# Designing a minibinder against FlgN

Target, flagella synthesis protein FlgN from Eubacteriales (possibly one domain): MIDAVWTDNLIRVLELENKFYAQILEEAEKKTDIIVKGDVQALEETTIREQKIVKELEKLNSAREQIVVQIARKLGKKPAEVTASCLAEILPEDKAKKLLSVRDSLRETIEKLKARNDTNQKLLENAIEYINFSLNLYMQPAPQTTQYGRKGAEKQINGGSVLDIKY

Starting binder, 85 residues: MSEKEKIIELIKKIIKKFNGEQFKELLLDFLEKLKKADEGSDEYYDVINDFKEALIEPKKTLLKQLYFWGDIFNLKKLSKIIFIQ

Co-folded model of the target and the binder:
């Protein structure tokens, strides 16, 4: 028999995870146009908001995993065997319905987020490729040509071209 | 065709393919300044260096986003929750 406090806390944590994943999804949806526009400042502002939300999600993920470990111990099961479906079979009907409803909502949000993130990642890669191509135009091997015009930036440079590496 | 002319032509091709308004503006500004500078002059190399410097921060911002979400969210731990499977 599982203490009702543990299962109530689990549902509450899932509700909070759902809320924060929905916020991340909203940012991911707005970010697509920001990336297409190349609006670097808006993208930096987005990054700051996303980092704050992810920190909260990491705390909630950890809390959920700890609750699942405790429930698994009471059930004599491995944590990986304890799913929402597993618990719904042994919970009172009202609680089981609420648990599965929150699980379905969270699952849907995460799937939408994965799809949008895949799109955004490809768009970011394309934008970076164009910047790298532009930078490579200046990295052509021309050193055997001239040294005169590089004093202002280069003496200390020689490597002044910041074309760092890539990754 | 001179080196300057080759660079101008390549930048024009990049501008045609680039969708982002802010990056396009950077490329157009570079193109305008490059056209005005005599090839081989101090101004010519200053324009090139200024453009390289202008690309550093945009590139860093895009890479930060790419690695953050590629590493964390594409993300075996945040997007793979066994409990809800």
């Amino acid at each position: 028999m599982i203490d009702a406090v543990w299962t109530d806390n689990l549902i509450r944590v899932l509700e909070l995870e759902n809320k924060f994943y929905a916020q991340i999804l909203e940012e991911a949806e707005k970010k697509t146009d920001i990336i297409v526009k190349g609006d670097v400042q808006a993208l930096e502002e987005t990054t700051i908001r996303e980092q704050k939300i992810v920190k909260e999600l990491e705390k909630l993920n950890s809390a959920r995993e700890q609750i699942v470990v405790q429930i698994a111990r009471k059930l004599g099961k491995k944590p990986a065997e304890v799913t929402a479906s597993c618990l719904a079979e042994i919970l009172p009907e009202d609680k089981a319905k609420k648990l599965l409803s929150v699980r379905d909502s969270l699952r849907e949000t995460i799937e939408k987020l994965k799809a949008r993130n895949d799109t955004n990642q490809k768009l970011l890669e394309n934008a970076i490729e164009y910047i790298n191509f532009s930078l490579n135009l200046y990295m052509q091997p021309a050193p055997q040509t001239t040294q005169y015009g590089r004093k202002g930036a280069e003496k200390q440079i020689n490597g002044g071209s910041v074309l760092d590496i890539k990754y | 065709m001179s080196e300057k002319e080759k660079i101008i032509e390549l930048i024009k091709k990049i501008i045609k393919k680039f969708n982002g308004e802010q990056f396009k503006e950077l490329l157009l500004d570079f193109l305008e300044k490059l056209k005005k500078a005599d090839e081989g002059s101090d101004e010519y190399y200053d324009v090139i260096n200024d453009f390289k410097e202008a690309l550093i921060e945009p590139k860093k911002t895009l890479l930060k986003q790419l690695y953050f979400w590629g590493d964390i969210f594409n993300l075996k731990k945040l997007s793979k929750i066994i409990f809800i499977q």

The site is largely helical. The binder's third helix runs past target V40, E50, V54 and L124–L135, while its tail reaches target L14, A84 and R107.

Every structure and effect described here is computed rather than measured. Mutations are always in the binder, and each design is compared with the parent sequence, the best so far.

## Design 1: I81L+I84F

Problem: Should I expect I81L+I84F to boost binding?

Solution: No, expect essentially no change. L81 loses target Y21 and only grazes R64. F84 keeps isoleucine's packing against target R103 and L106, so this tail position seems to accept a ring.

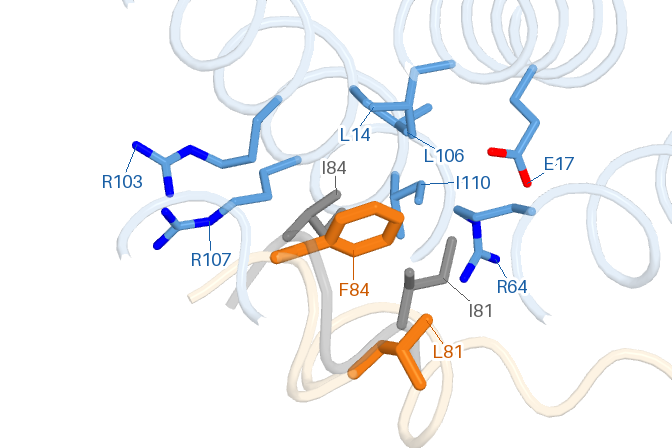
I81L+I84F near target R64, R103, L106 and R107, with old side chains gray, new ones orange and target residues blue. These views use one predicted model apiece and draw its polar contacts as dashes; the text counts only contacts that most of the models share.

## Design 2: I56T+G70A

Problem: Does I56T+G70A improve recognition of the target?

Solution: No, predicted recognition worsens. Before and after, position 56 has no steady contact and position 70 just brushes target Q121. The contacts leave the decline unexplained.

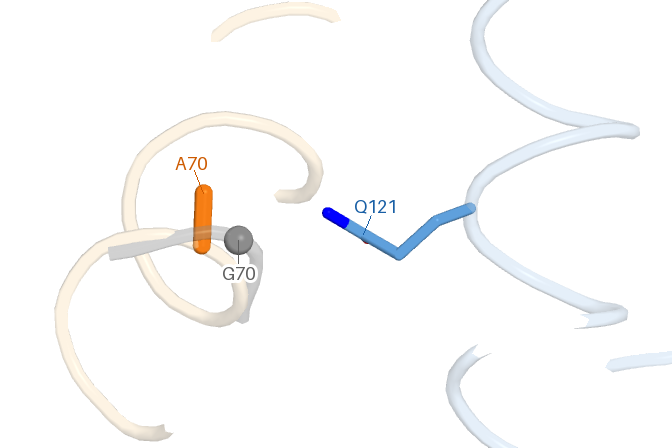
G70A beside target Q121.

## Design 3: L78F+F83Y

Problem: How does binding shift, if at all, with L78F+F83Y?

Solution: Predicted binding holds level, although the binder moves. F78 packs against target Y21, replacing a backbone hydrogen bond. Y83 abandons the hydrophobic pocket that F83 fills, including target L10, L14 and L87. New packing on target V54 and I110 may compensate.

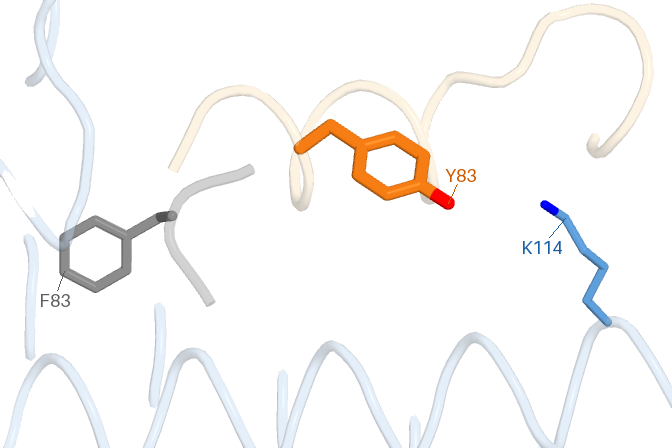
F83Y and target K114, with the old binder laid onto the new pose.

## Design 4: K52R+L55I

Problem: Should I expect K52R+L55I to strengthen binding?

Solution: No, expect a steep decline. Both original residues rest against target L135, and the variant cannot be placed reliably. Even conservative swaps may disturb this fit, though neither can be singled out.

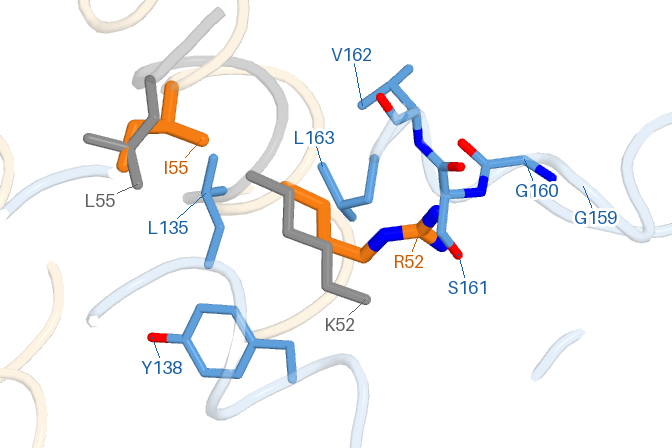
K52R+L55I near target L135 and Y138, laid onto the parent's pose.

## Design 5: I14V+Q65K

Problem: Does I14V+Q65K confer better recognition?

Solution: No, predicted recognition worsens greatly, and no dependable pose emerges. In the parent, I14 touches target F133, and Q65 hydrogen-bonds to target K31, T47 and E50. Lysine might repel target K31, but the smaller valine could also contribute.

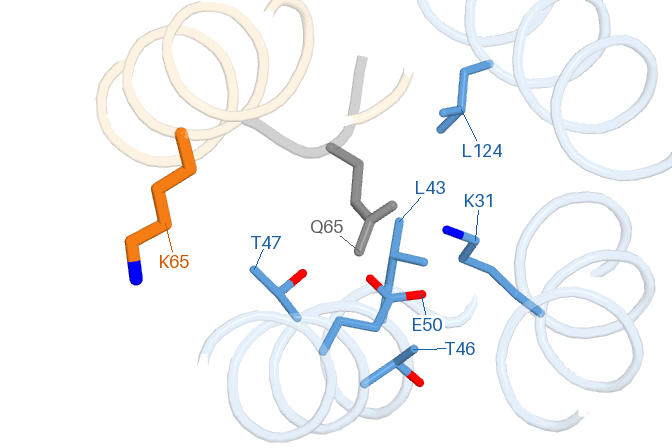
Q65K among target K31, T47 and E50, laid onto the parent's pose.

## Design 6: V47I+W69E

Problem: Which way, if any, does V47I+W69E move binding?

Solution: Sharply downward in the prediction, with an altered pose. Position 47 has no steady contact either way. W69 packs against target I24, E50 and V54 and hydrogen-bonds to E50, whereas E69 only skims target N117 and Q121. An acid probably suits this partly hydrophobic, partly acidic patch poorly.

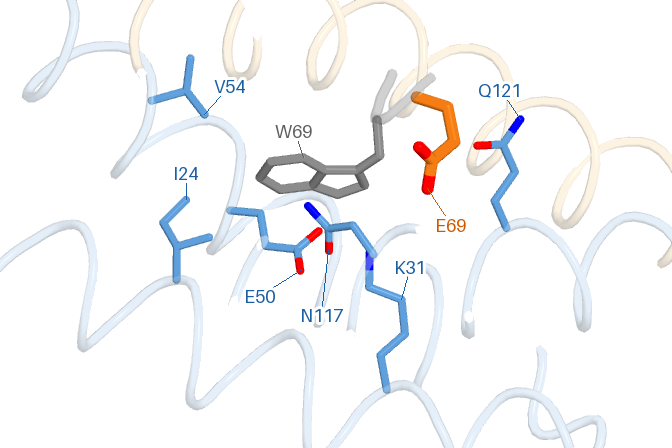
W69E amid target I24, E50, V54, N117 and Q121.

## Design 7: W69Q

Problem: Should I expect a boost from W69Q alone?

Solution: No, expect a decline. Glutamine loses tryptophan's packing and hydrogen bond, leaving only glancing contacts. Since a neutral replacement also costs predicted binding, the large ring itself appears to matter.

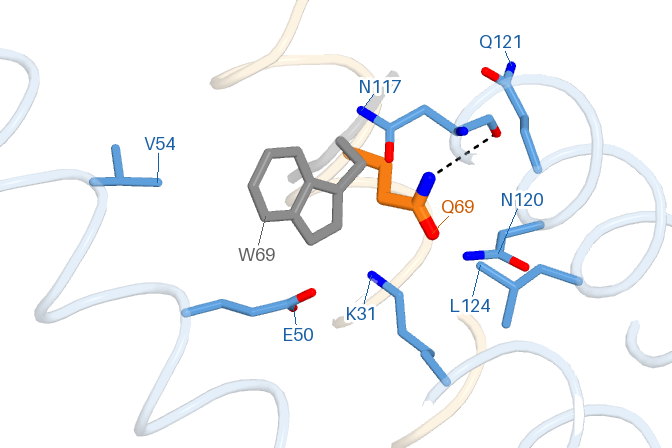
W69Q near target E50, V54, N117 and Q121.

## Design 8: Q65D

Problem: Does Q65D improve recognition?

Solution: No, predicted recognition is about the same. Aspartate forms a salt bridge with target K31 and keeps the hydrogen bond to T47, but now sits beside the like-charged target E50. Attraction and repulsion may cancel.

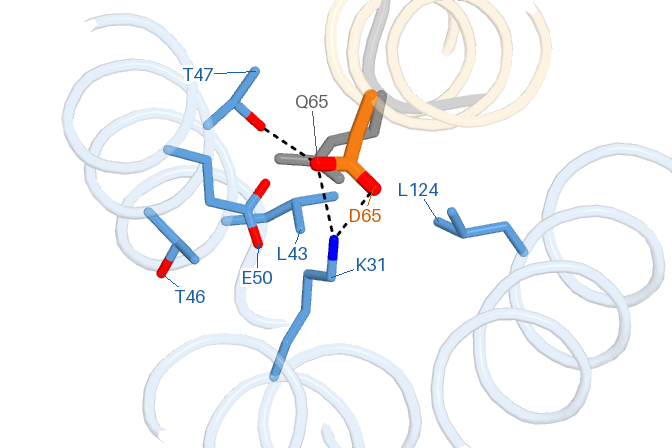
Q65D among target K31, T47 and E50.

## Design 9: Y45H+F68W

Problem: How does binding respond to Y45H+F68W?

Solution: Predicted binding falls. Position 45 makes no steady contact in either form. W68 retains packing on target E50, Q51 and V54 and hydrogen-bonds to E50, while binder Q65 loses its own bond to E50. The larger ring may disturb its neighbors, but Y45H could be responsible too.

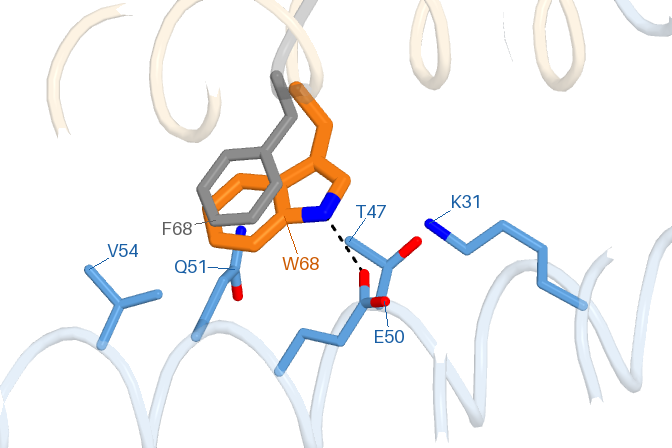
F68W against target E50, Q51 and V54.

## Design 10: L62F+I82H

Problem: Should I expect L62F+I82H to boost binding?

Solution: No, expect little change. F62 adds target L43 and I131 to leucine's partners, L124, A127 and I128. H82 stays against target A80 and adds a hydrogen bond to its backbone. These extra contacts bring no predicted gain.

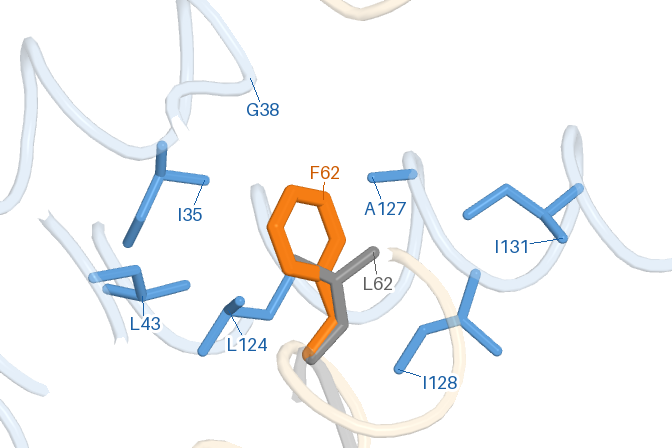
L62F among target L43, L124, A127, I128 and I131.

## Design 11: P58I+Q65D

Problem: Does P58I+Q65D confer improved recognition?

Solution: Yes, predicted recognition improves, and this becomes the parent sequence. Proline scarcely reaches target V40 and I131, whereas isoleucine packs against both. D65 again pairs with target K31. Because Q65D alone changes little, P58I probably drives the gain, perhaps through hydrophobic packing or a steadier helix.

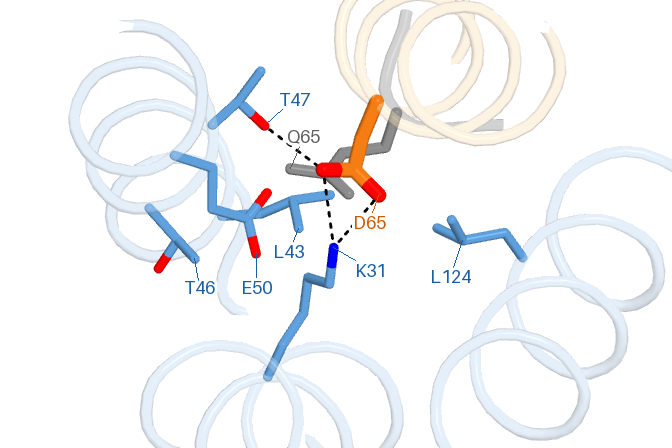
Q65D with target K31, L43, T47 and E50.

## Design 12: K17L+Q22N

Problem: Does binding shift with K17L+Q22N?

Solution: Not appreciably, in the prediction. Leucine packs against target Y130 as lysine does, suggesting that this contact needs no charge. N22 trades faint contact with target K37 and G38 for a hydrogen bond to target Q41.

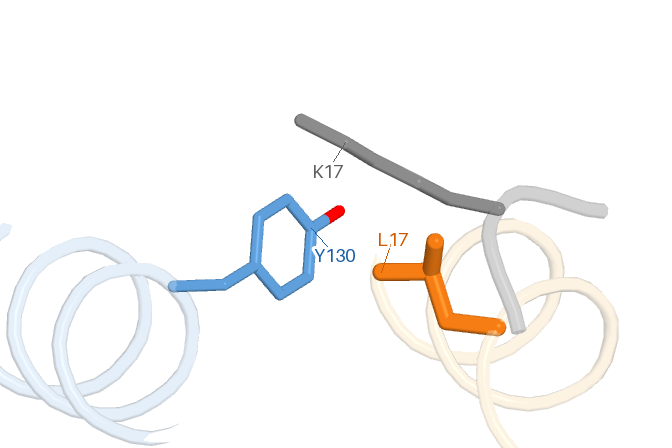
K17L beside target Y130, with the old binder laid onto the new pose.

## Design 13: F23Y

Problem: Should I expect F23Y to strengthen binding?

Solution: Yes, a boost is predicted, and F23Y joins the parent sequence. F23 by now only brushes target K37 and G38, while Y23 packs against target V40. The whole binder also shifts, so the benefit may extend beyond this contact.

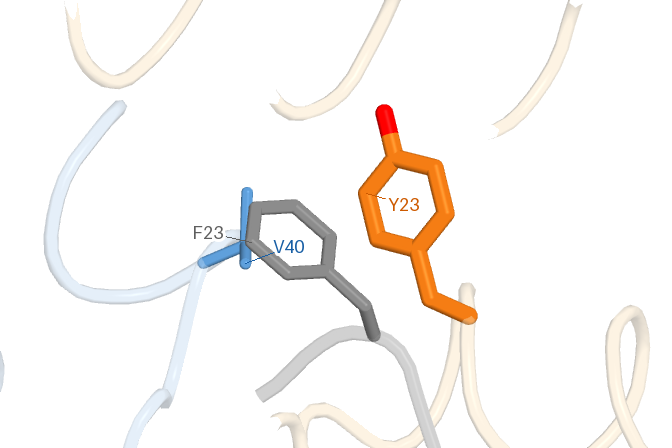
F23Y beside target V40, with the old binder laid onto the new pose.

## Design 14: Y23E+L78I

Problem: Does Y23E+L78I improve recognition?

Solution: Yes, predicted recognition improves, and both mutations are carried forward. E23 still packs on target V40 and adds hydrogen bonds to the backbone of V40 and Q41, despite the nearby acidic target D39. Carboxylates pair well with exposed backbone amides. Position 78 leaves target V54, L57, E58 and N61 to pack against Y21 and I110. Either mutation could supply the gain.

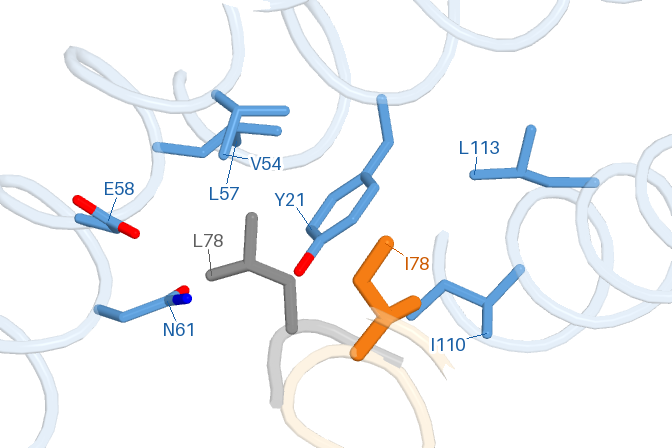
L78I among target Y21, V54, L57 and I110.

## Design 15: Q85L

Problem: How does binding shift, if at all, with Q85L?

Solution: Predicted binding stays put. Leucine packs against target L14, R103 and L106, and the backbone hydrogen bond moves from target R107 to R103. Meanwhile binder F83 loses target L10, L14 and V68, so the two side chains may compete for one pocket.

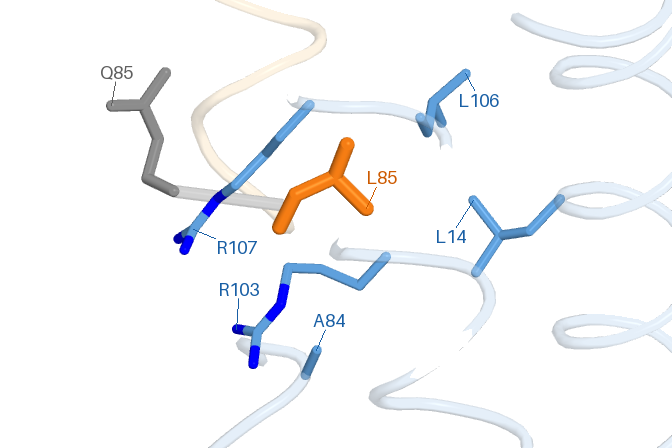
Q85L near target L14, R103, L106 and R107.

## Design 16: I82K+I84F

Problem: Should I expect a boost from I82K+I84F?

Solution: No, expect about the same binding. Position 82 remains barely in reach of target A80 and T83. F84 gains target R64 and I110 but loses R103 and the backbone bond to R107, apparently an even exchange.

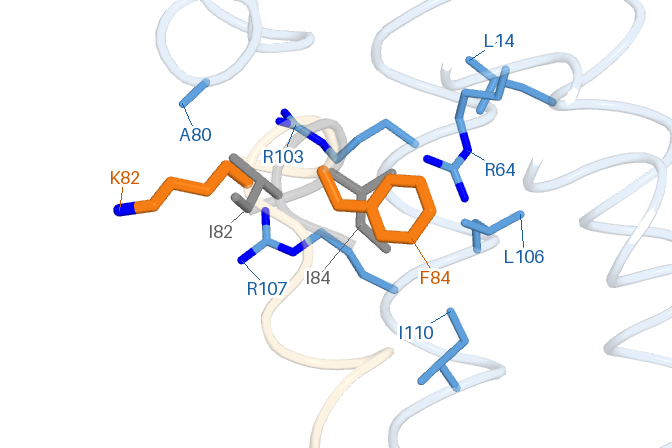
I82K+I84F near target R64, A80, L106, R107 and I110.

## Design 17: E3D+I58L

Problem: Does E3D+I58L confer better recognition?

Solution: No, predicted recognition is essentially unaffected. D3 loses a marginal contact with target Q140. L58 keeps target V40 but lets go of I131, suggesting that the latter contact is dispensable.

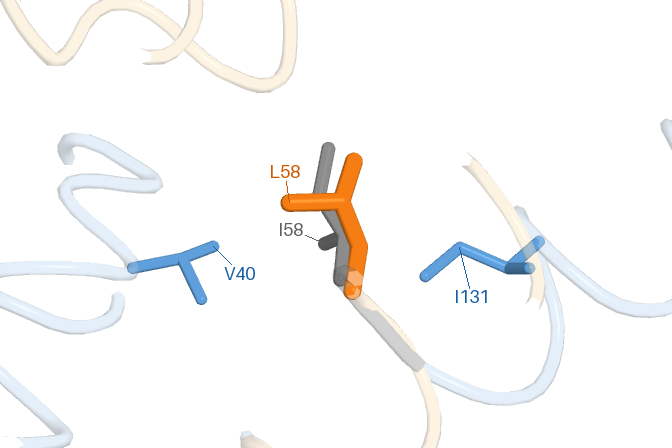
I58L beside target V40 and I131.

## The resulting binder

Design 14 is the best overall, carrying F23E+P58I+Q65D+L78I. Its interface is confidently modelled, and its predicted binding is far better than the starting binder's.

Final sequence: MSEKEKIIELIKKIIKKFNGEQEKELLLDFLEKLKKADEGSDEYYDVINDFKEALIEIKKTLLKDLYFWGDIFNLKKISKIIFIQ

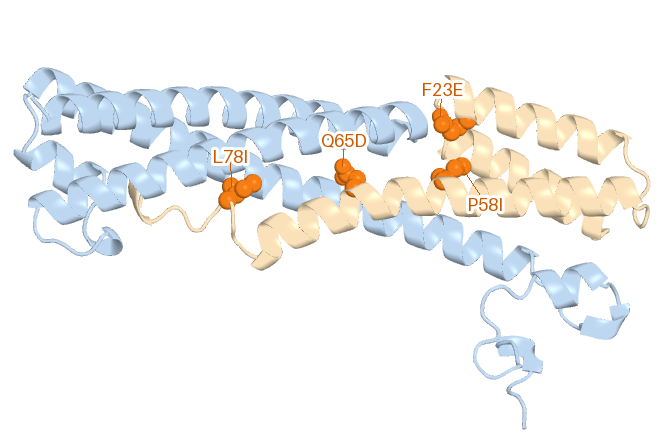
The final complex, with the target pale blue, the binder pale orange and side chains that differ from the start as orange spheres.

## What FlgN wants from a binder

The predictions favor a largely hydrophobic face on the third helix: isoleucine or leucine at 58 against target V40, leucine or phenylalanine at 62 against target L124, A127 and I128, and tryptophan at 69 against target I24, E50 and V54. Glutamine or aspartate suits 65, beside target K31 and T47. E23, bonding to the target backbone, and I78, against target Y21 and I110, are favored as a pair. Tail positions 81–85 tolerate substitution, and extra contacts there bring no predicted gain.

The clearest thing to avoid is replacing W69 with a smaller polar residue. The predictions also disfavor K52R+L55I, I14V+Q65K, Y45H+F68W and I56T+G70A, although the responsible mutation within each pair remains unknown.